# Minibinder variants against flagellar assembly factor FliW

Target, FliW from Paenibacillus: MLEQLNGKAFNLNGSILAFENYNQYELQHIEGMEFAYFQSLDDENIGFVVGVPFVHFKDYTFELSLDDIDQLALSSEEEALVLCIVTVREPFEASTMNLMAPIIINIQNLNGRQIVLPPKYDYNIKTPLFDKSNK

Starting binder: GIRMSPFIYALMLAKNPDVPAVRVFVRALGMPNHPAGQEFLRAVERGESRETLRRKAVEFADAWRRLMAQ

The two are predicted to dock like this:
């Protein structure tokens, strides 16, 4: 999936926490992996690594609100790509994923929003990316 | 609302086929040797019809959900 989106520009609508001044990002696929880099089109020094949480966490699930669906202009569930920010560490196997604040991408119109899940979801903001080996 | 889950990701991969992504996903769900996972991956590798890919994605996701319910 991320390979097919490589080089495309996405509007995240100022939704990224702590980076609200940055709207447009180019997705840069990391070859051989289901990870990518969101490079800000406004500032070359701003960007973050994202991954598909469902590849790493088979029990991960949440509901999008009607407001989220409307703001993303989602016409069907199949248009929604779920990404989570990865905090890259050395070695990479020690990296973590933020499961409490997924980024939802509409792959038809290339709009996206980071949303913060309600507290009833007991997910971690620094979940070990390689679950069984890095607990 | 819409529930985001591995099921939705399977449907998206059926609509936008990507062999490496499907291979990684099937393995990640613990199903590299499960018939439903193998059938979905092979259908994507063979470039089968959109209708067939969607059907096999649903079958794969349903098989996975049944395993998780145990």
């Amino acid at each position: 999936m991320l390979e097919q989106l490589n080089g495309k520009a996405f509007n995240l609508n100022g939704s990224i926490l702590a980076f609200e001044n940055y709207n447009q990002y180019e997705l840069q696929h990391i070859e051989g992996m289901e990870f990518a880099y969101f490079q800000s089109l406004d500032d070359e020094n701003i960007g973050f690594v994202v991954g598909v949480p469902f590849v790493h966490f088979k029990d991960y699930t949440f509901e999008l609100s009607l407001d989220d669906i409307d703001q993303l202009a989602l016409s069907s569930e199949e248009e929604a790509l779920v990404l989570c920010i990865v905090t890259v560490r050395e070695p990479f196997e020690a990296s973590t994923m933020n499961l409490m604040a997924p980024i939802i991408i509409n792959i038809q119109n290339l709009n996206g929003r980071q949303i913060v899940l309600p507290p009833k979801y007991d997910y971690n903001i620094k979940t070990p990316l390689f679950d069984k080996s890095n607990k | 609302g819409i529930r985001m889950s591995p099921f939705i990701y399977a449907l998206m991969l059926a609509k936008n086929p990507d062999v490496p992504a499907v291979r990684v996903f099937v393995r990640a769900l613990g199903m590299p040797n499960h018939p439903a996972g193998q059938e979905f991956l092979r259908a994507v590798e063979r470039g089968e019809s959109r209708e067939t890919l969607r059907r096999k994605a649903v079958e794969f996701a349903d098989a996975w959900r049944r395993l998780m319910a145990q």

All structures and effects on binding here are computed rather than measured, and reflect how a predictive model judges the interface.

## The N-terminal loop and the first two helices

The first step swaps binder Ile2→Phe and Asp18→Gly, for a predicted loss. In the N-terminal loop, Phe2 keeps the backbone hydrogen bond with target Leu64 and reaches Leu74, Ser75 and Ser76. Gly18 gives up the hydrogen bond to target Met1, and neighboring binder Asn16 and Pro17 lose contacts too. Either swap could be responsible, and the starting binder remains the parent sequence.

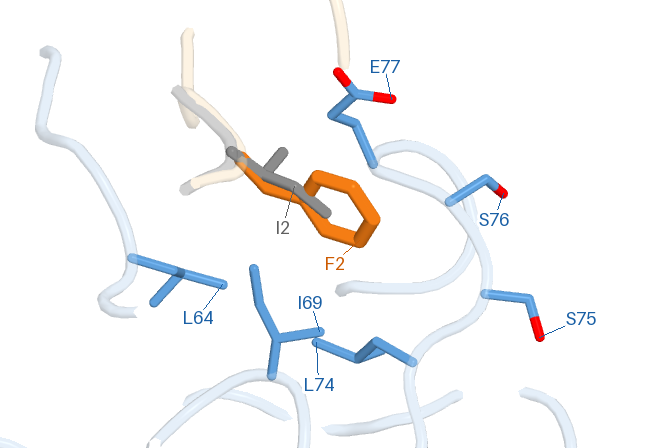
Ile2→Phe beside target Leu64, Ile69 and Leu74 to Glu77, with the old side chain gray, the new one orange and target residues blue. These views use one predicted model apiece and draw its polar contacts as dashes; the text follows the consensus of the predictions, so the two can differ.

Ile8→Ser, in helix 1, brings a large predicted gain and enters the parent sequence. Both side chains touch target Glu77, but with serine present, binder Ile2 also settles against target Leu64, Leu74 and Ser76. A small residue here probably leaves the N-terminal loop room to seat.

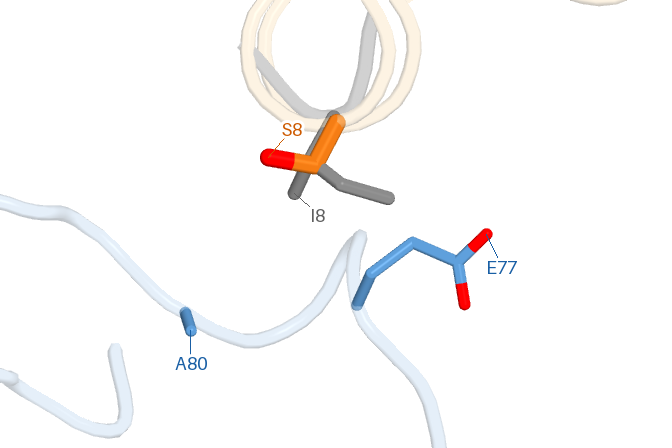
Ile8→Ser with target Glu77 and Ala80.

With Asp18→His and Ala21→Met, the design is expected to be a weaker binder. His18 hydrogen-bonds to target Glu3 in place of the Met1 backbone, while position 21, in helix 2, moves from target Met1 to Glu34. Binder Leu13 leaves Met1 as well, so the pair may loosen the hold on the target's N-terminus.

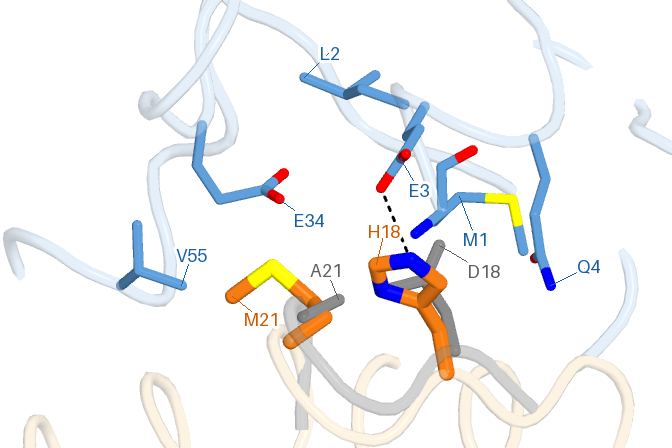
Asp18→His and Ala21→Met near target Met1 to Gln4, Glu34 and Val55.

Arg3→Lys with Asn16→Asp gives a large predicted loss. Arg3 forms a hydrogen bond to target Thr61 and a salt bridge with Glu63, whereas lysine, despite its matching charge, only rests against Thr61. In the loop after helix 1, Asp16 retains little of the contact with target Met1. The two effects cannot be separated.

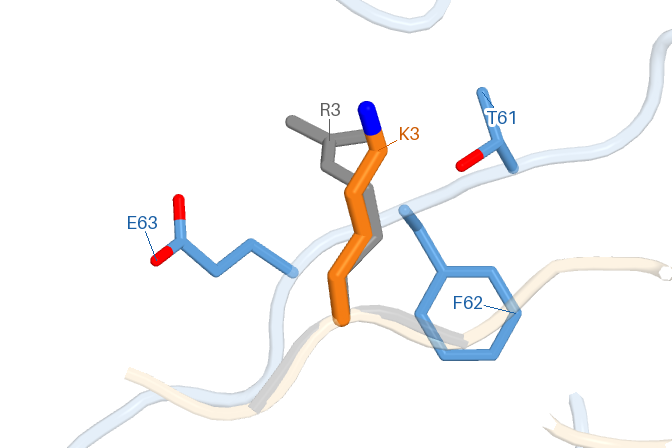
Arg3→Lys alongside target Thr61, Phe62 and Glu63.

The next step, Met4→Thr with Pro20→Tyr, is a predicted loss. Thr4 preserves the backbone hydrogen bonds to target Thr61 and Phe62, but the shorter side chain no longer reaches Glu77 or Ala80. Tyr20 engages target Gly32 and Glu34, while binder Leu11 and Lys15 part from target Glu78. The lost contacts may outweigh the new ones.

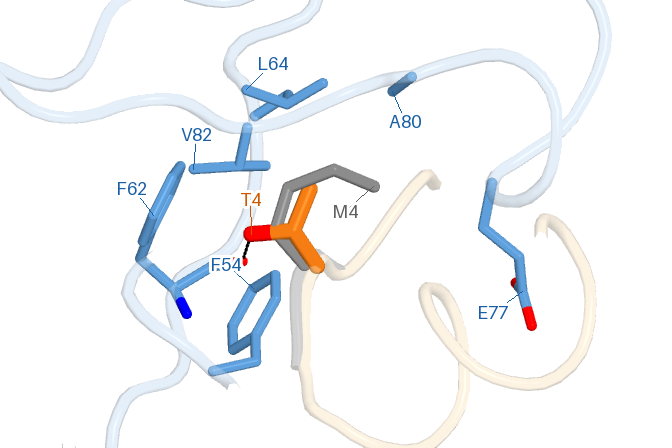
Met4→Thr among target Phe62, Leu64, Glu77, Ala80 and Val82.

Leu11→Val and Phe25→Tyr together are expected to weaken binding. The shorter Val11 keeps target Glu78 but loses Glu77. In helix 2, Tyr25 stays on target Phe54 and adds Val55, which binder Val24 no longer touches. Binder Leu13 and Ala21 also leave target Met1, suggesting that even conservative swaps can shift the helices.

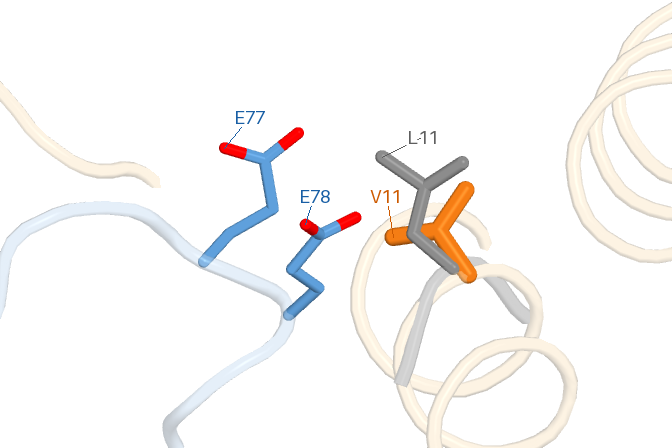
Leu11→Val next to target Glu77 and Glu78.

Pairing Ile2→Leu with Ala28→Ile produces a large predicted loss. Leu2 keeps its backbone hydrogen bond but no longer lies against target Leu64, Leu74 or Glu77. Ile28 meets target Val55, as alanine does. Its branched bulk may fit poorly there, though this step isolates neither swap.

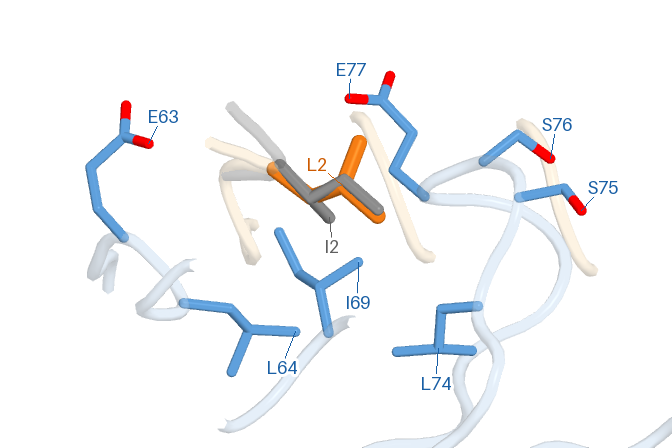
Ile2→Leu with target Leu64, Ile69 and Leu74 to Glu77.

## The helical face against target Glu77 to Leu81 and Phe54 to Lys58

Met12→Leu and Phe25→Leu are expected to make a stronger binder, and both join the parent sequence. Leu12, in helix 1, keeps methionine's contacts with target Met1, Glu78, Ala80 and Leu81 and adds Glu79 and Ile107. Leu25 only grazes target Phe54, where the aromatic ring made fuller contact. The compact Leu12 may suit its partly hydrophobic patch better, but either swap could contribute.

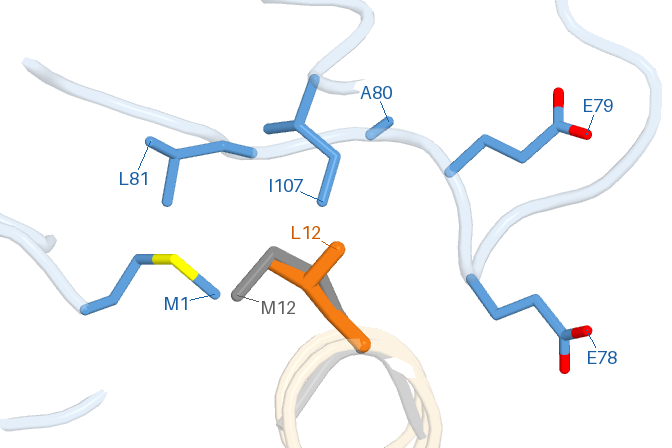
Met12→Leu among target Met1, Glu78 to Leu81 and Ile107.

Ser8→Lys on its own is a predicted loss. Lysine forms a salt bridge with target Glu77, yet binder Ile2 loses the packing against target Leu64, Leu74 and Ser76 that arrived with serine. Taken with the isoleucine variant, this suggests that small size matters more at position 8 than complementary charge.

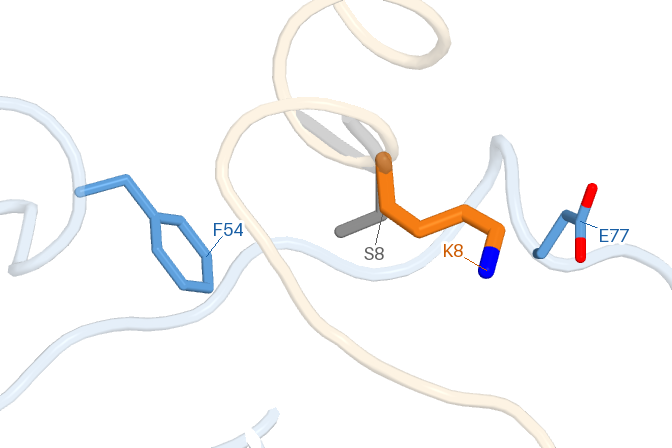
Ser8→Lys with target Phe54 and Glu77.

After Arg3→Thr and Ala28→Trp, the design is expected to be a much weaker binder. Threonine is short and neutral, and loses both the hydrogen bond to target Thr61 and the salt bridge with Glu63. Trp28 extends from target Val55 to His56. The missing polar contacts are a plausible cause, although the large ring may carry its own cost.

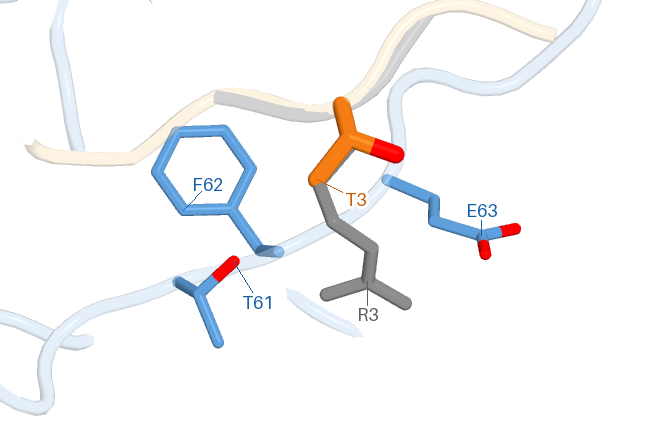
Arg3→Thr beside target Thr61, Phe62 and Glu63.

Leu12→Gly leads to a predicted loss. Without a side chain, position 12 keeps only faint contact with target Met1 and Glu78, and binder Lys15 and Asn16 lose packing too. The emptied patch probably explains the result, and glycine's flexibility may also unsettle helix 1.

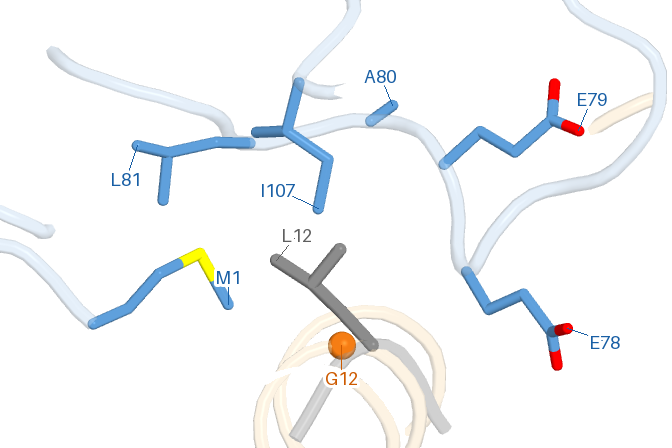
Leu12→Gly facing target Met1, Glu78 to Leu81 and Ile107.

Phe7→Arg with Trp64→Phe yields a predicted gain, and both swaps are carried forward. Phe7 has no lasting target contact, whereas Arg7 reaches from helix 1 to form a salt bridge with target Glu77. In helix 4, Phe64 lies against target Lys58 just as tryptophan does, and binder Tyr9 picks up target Met1. The new charge pair is an appealing explanation, but it is not tested alone.

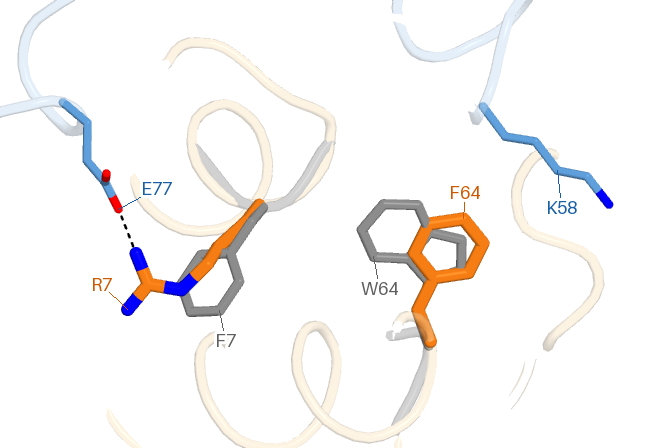
Trp64→Phe and Phe7→Arg with target Lys58 and Glu77.

The single swap Leu29→Tyr, in helix 2, causes a large predicted loss. Both residues touch target Lys58. With tyrosine, that lysine gains a hydrogen bond to the backbone of binder Ala28 and loses binder Met68, while binder Tyr9 leaves target Met1. The larger ring may crowd the site, though these changes do not clearly explain so large an effect.

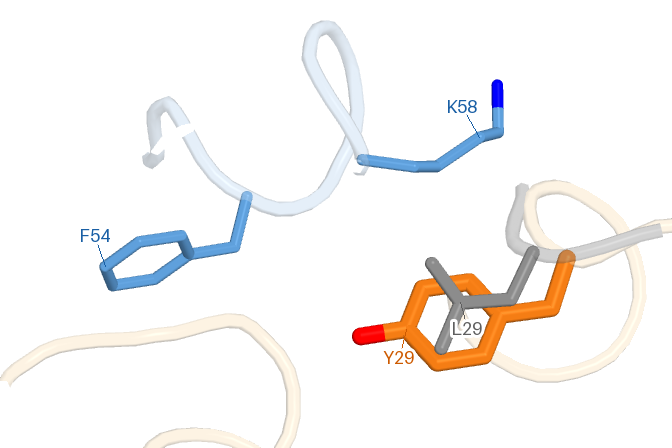
Leu29→Tyr near target Phe54 and Lys58.

Pro6→Glu and Asn16→Asp are expected to give a much weaker binder. Glu6, in helix 1, makes a salt bridge with target Lys58 but abandons proline's nonpolar contact with Phe54. Asp16 trades target Met1 for a backbone hydrogen bond to Gln4, and binder Leu11 and Leu12 both leave target Glu78. The new polar contacts seem a poor exchange for the lost packing.

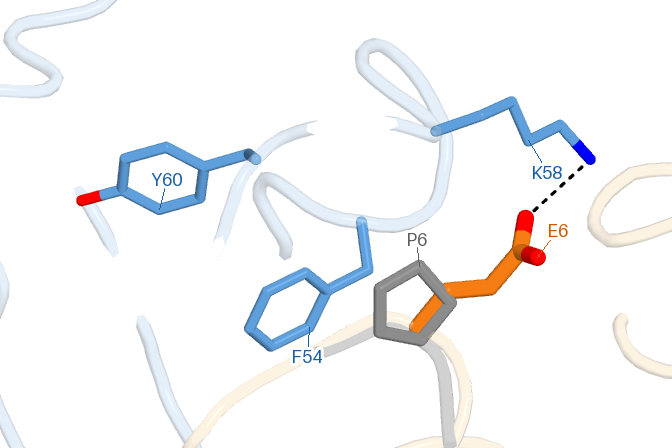
Pro6→Glu beside target Phe54, Lys58 and Tyr60.

## The rim and center of the interface

Ser5→Glu combined with Arg7→Asn is a predicted loss. Serine only brushes the target, while Glu5 hydrogen-bonds to target Thr61 from the N-terminal loop. The shorter, neutral Asn7 loses the salt bridge with target Glu77, and binder Tyr9 comes off target Met1. This fits a useful role for Arg7, although Glu5 could share the blame.

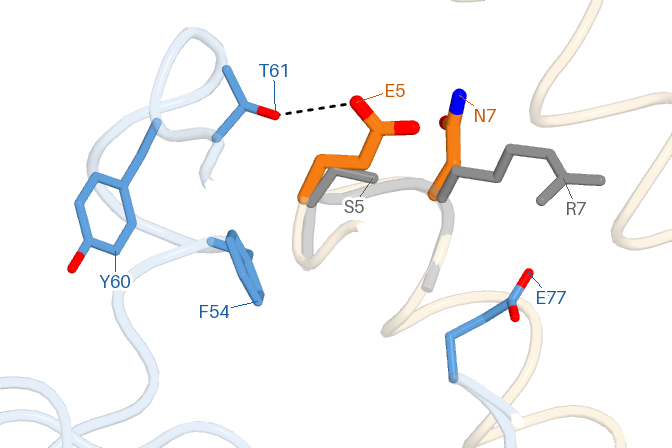
Ser5→Glu and Arg7→Asn with target Phe54, Tyr60, Thr61 and Glu77.

Met68→Ser leaves predicted binding about unchanged, and the parent sequence keeps methionine. Serine drops the contact with target Lys58, so this helix 4 side chain appears to contribute little.

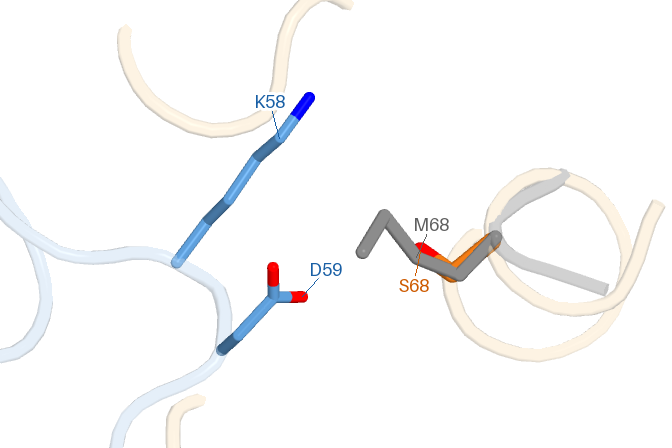
Met68→Ser near target Lys58 and Asp59.

Ile2→Leu with Arg27→Glu is predicted to be roughly neutral and is not adopted. Leu2 holds the backbone hydrogen bond and touches target Ile69, Leu74 and Ser76, but loses packing with Leu64 and Glu77. Position 27, in helix 2, makes no stable contact with either charge. Leucine thus seems tolerable here, which casts suspicion on Ala28→Ile in the earlier pairing, though the parent sequence has since changed.

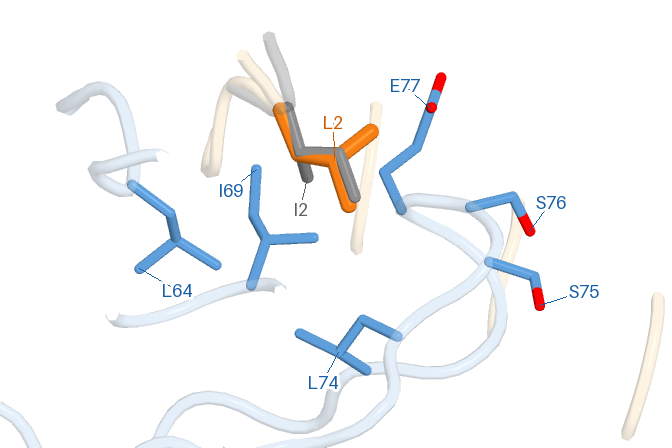
Ile2→Leu beside target Leu64, Ile69 and Leu74 to Glu77.

Leu12→Met results in a large predicted loss. Methionine reaches most of the same target residues but misses Glu79, while binder Leu11 loses target Glu78 and binder Asp18 loses packing with target Gln4. This step isolates position 12 and supports a role for leucine in the earlier gain. Since glycine also fares worse, leucine's particular shape probably matters.

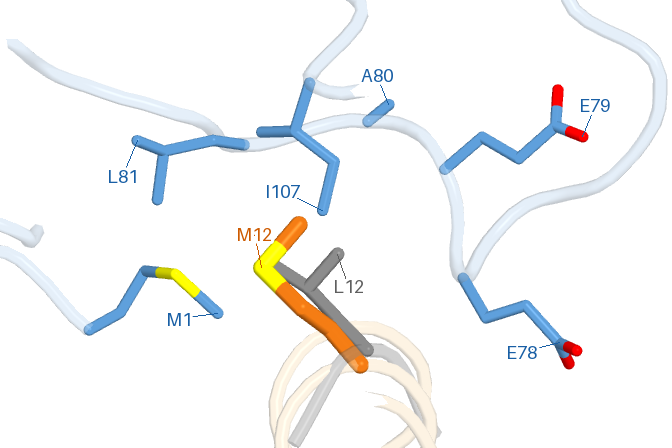
Leu12→Met among target Met1, Glu78 to Leu81 and Ile107.

## The whole interface

The best design carries Phe7→Arg, Ile8→Ser, Met12→Leu, Phe25→Leu and Trp64→Phe. Its interface is modelled with confidence, and it is expected to be a much stronger binder than the start.

Its sequence: GIRMSPRSYALLLAKNPDVPAVRVLVRALGMPNHPAGQEFLRAVERGESRETLRRKAVEFADAFRRLMAQ

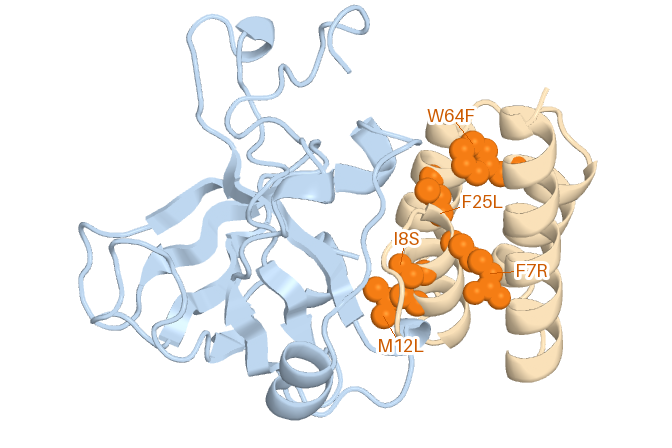
The final complex, with the target pale blue, the binder pale orange and side chains that differ from the start as orange spheres.

The predictions favor a binder whose N-terminal loop hydrogen-bonds along target Thr61 to Leu64, with hydrophobic side chains at binder positions 2 and 4. Single swaps give the clearest preferences: a small serine at 8, leucine at 12 against the patch around target Leu81, and leucine over tyrosine at 29, beside target Lys58. Paired swaps suggest, less firmly, arginines at 3 and 7 for target Glu63 and Glu77, proline at 6 for target Phe54, and a small residue at 28 opposite target Val55. They also favor keeping binder Asn16 and Asp18 at the target's N-terminus. Binder position 68 appears tolerant.

The predictions disfavor bulk at position 8, glycine or methionine at 12, and charges that win a salt bridge at the expense of nearby packing.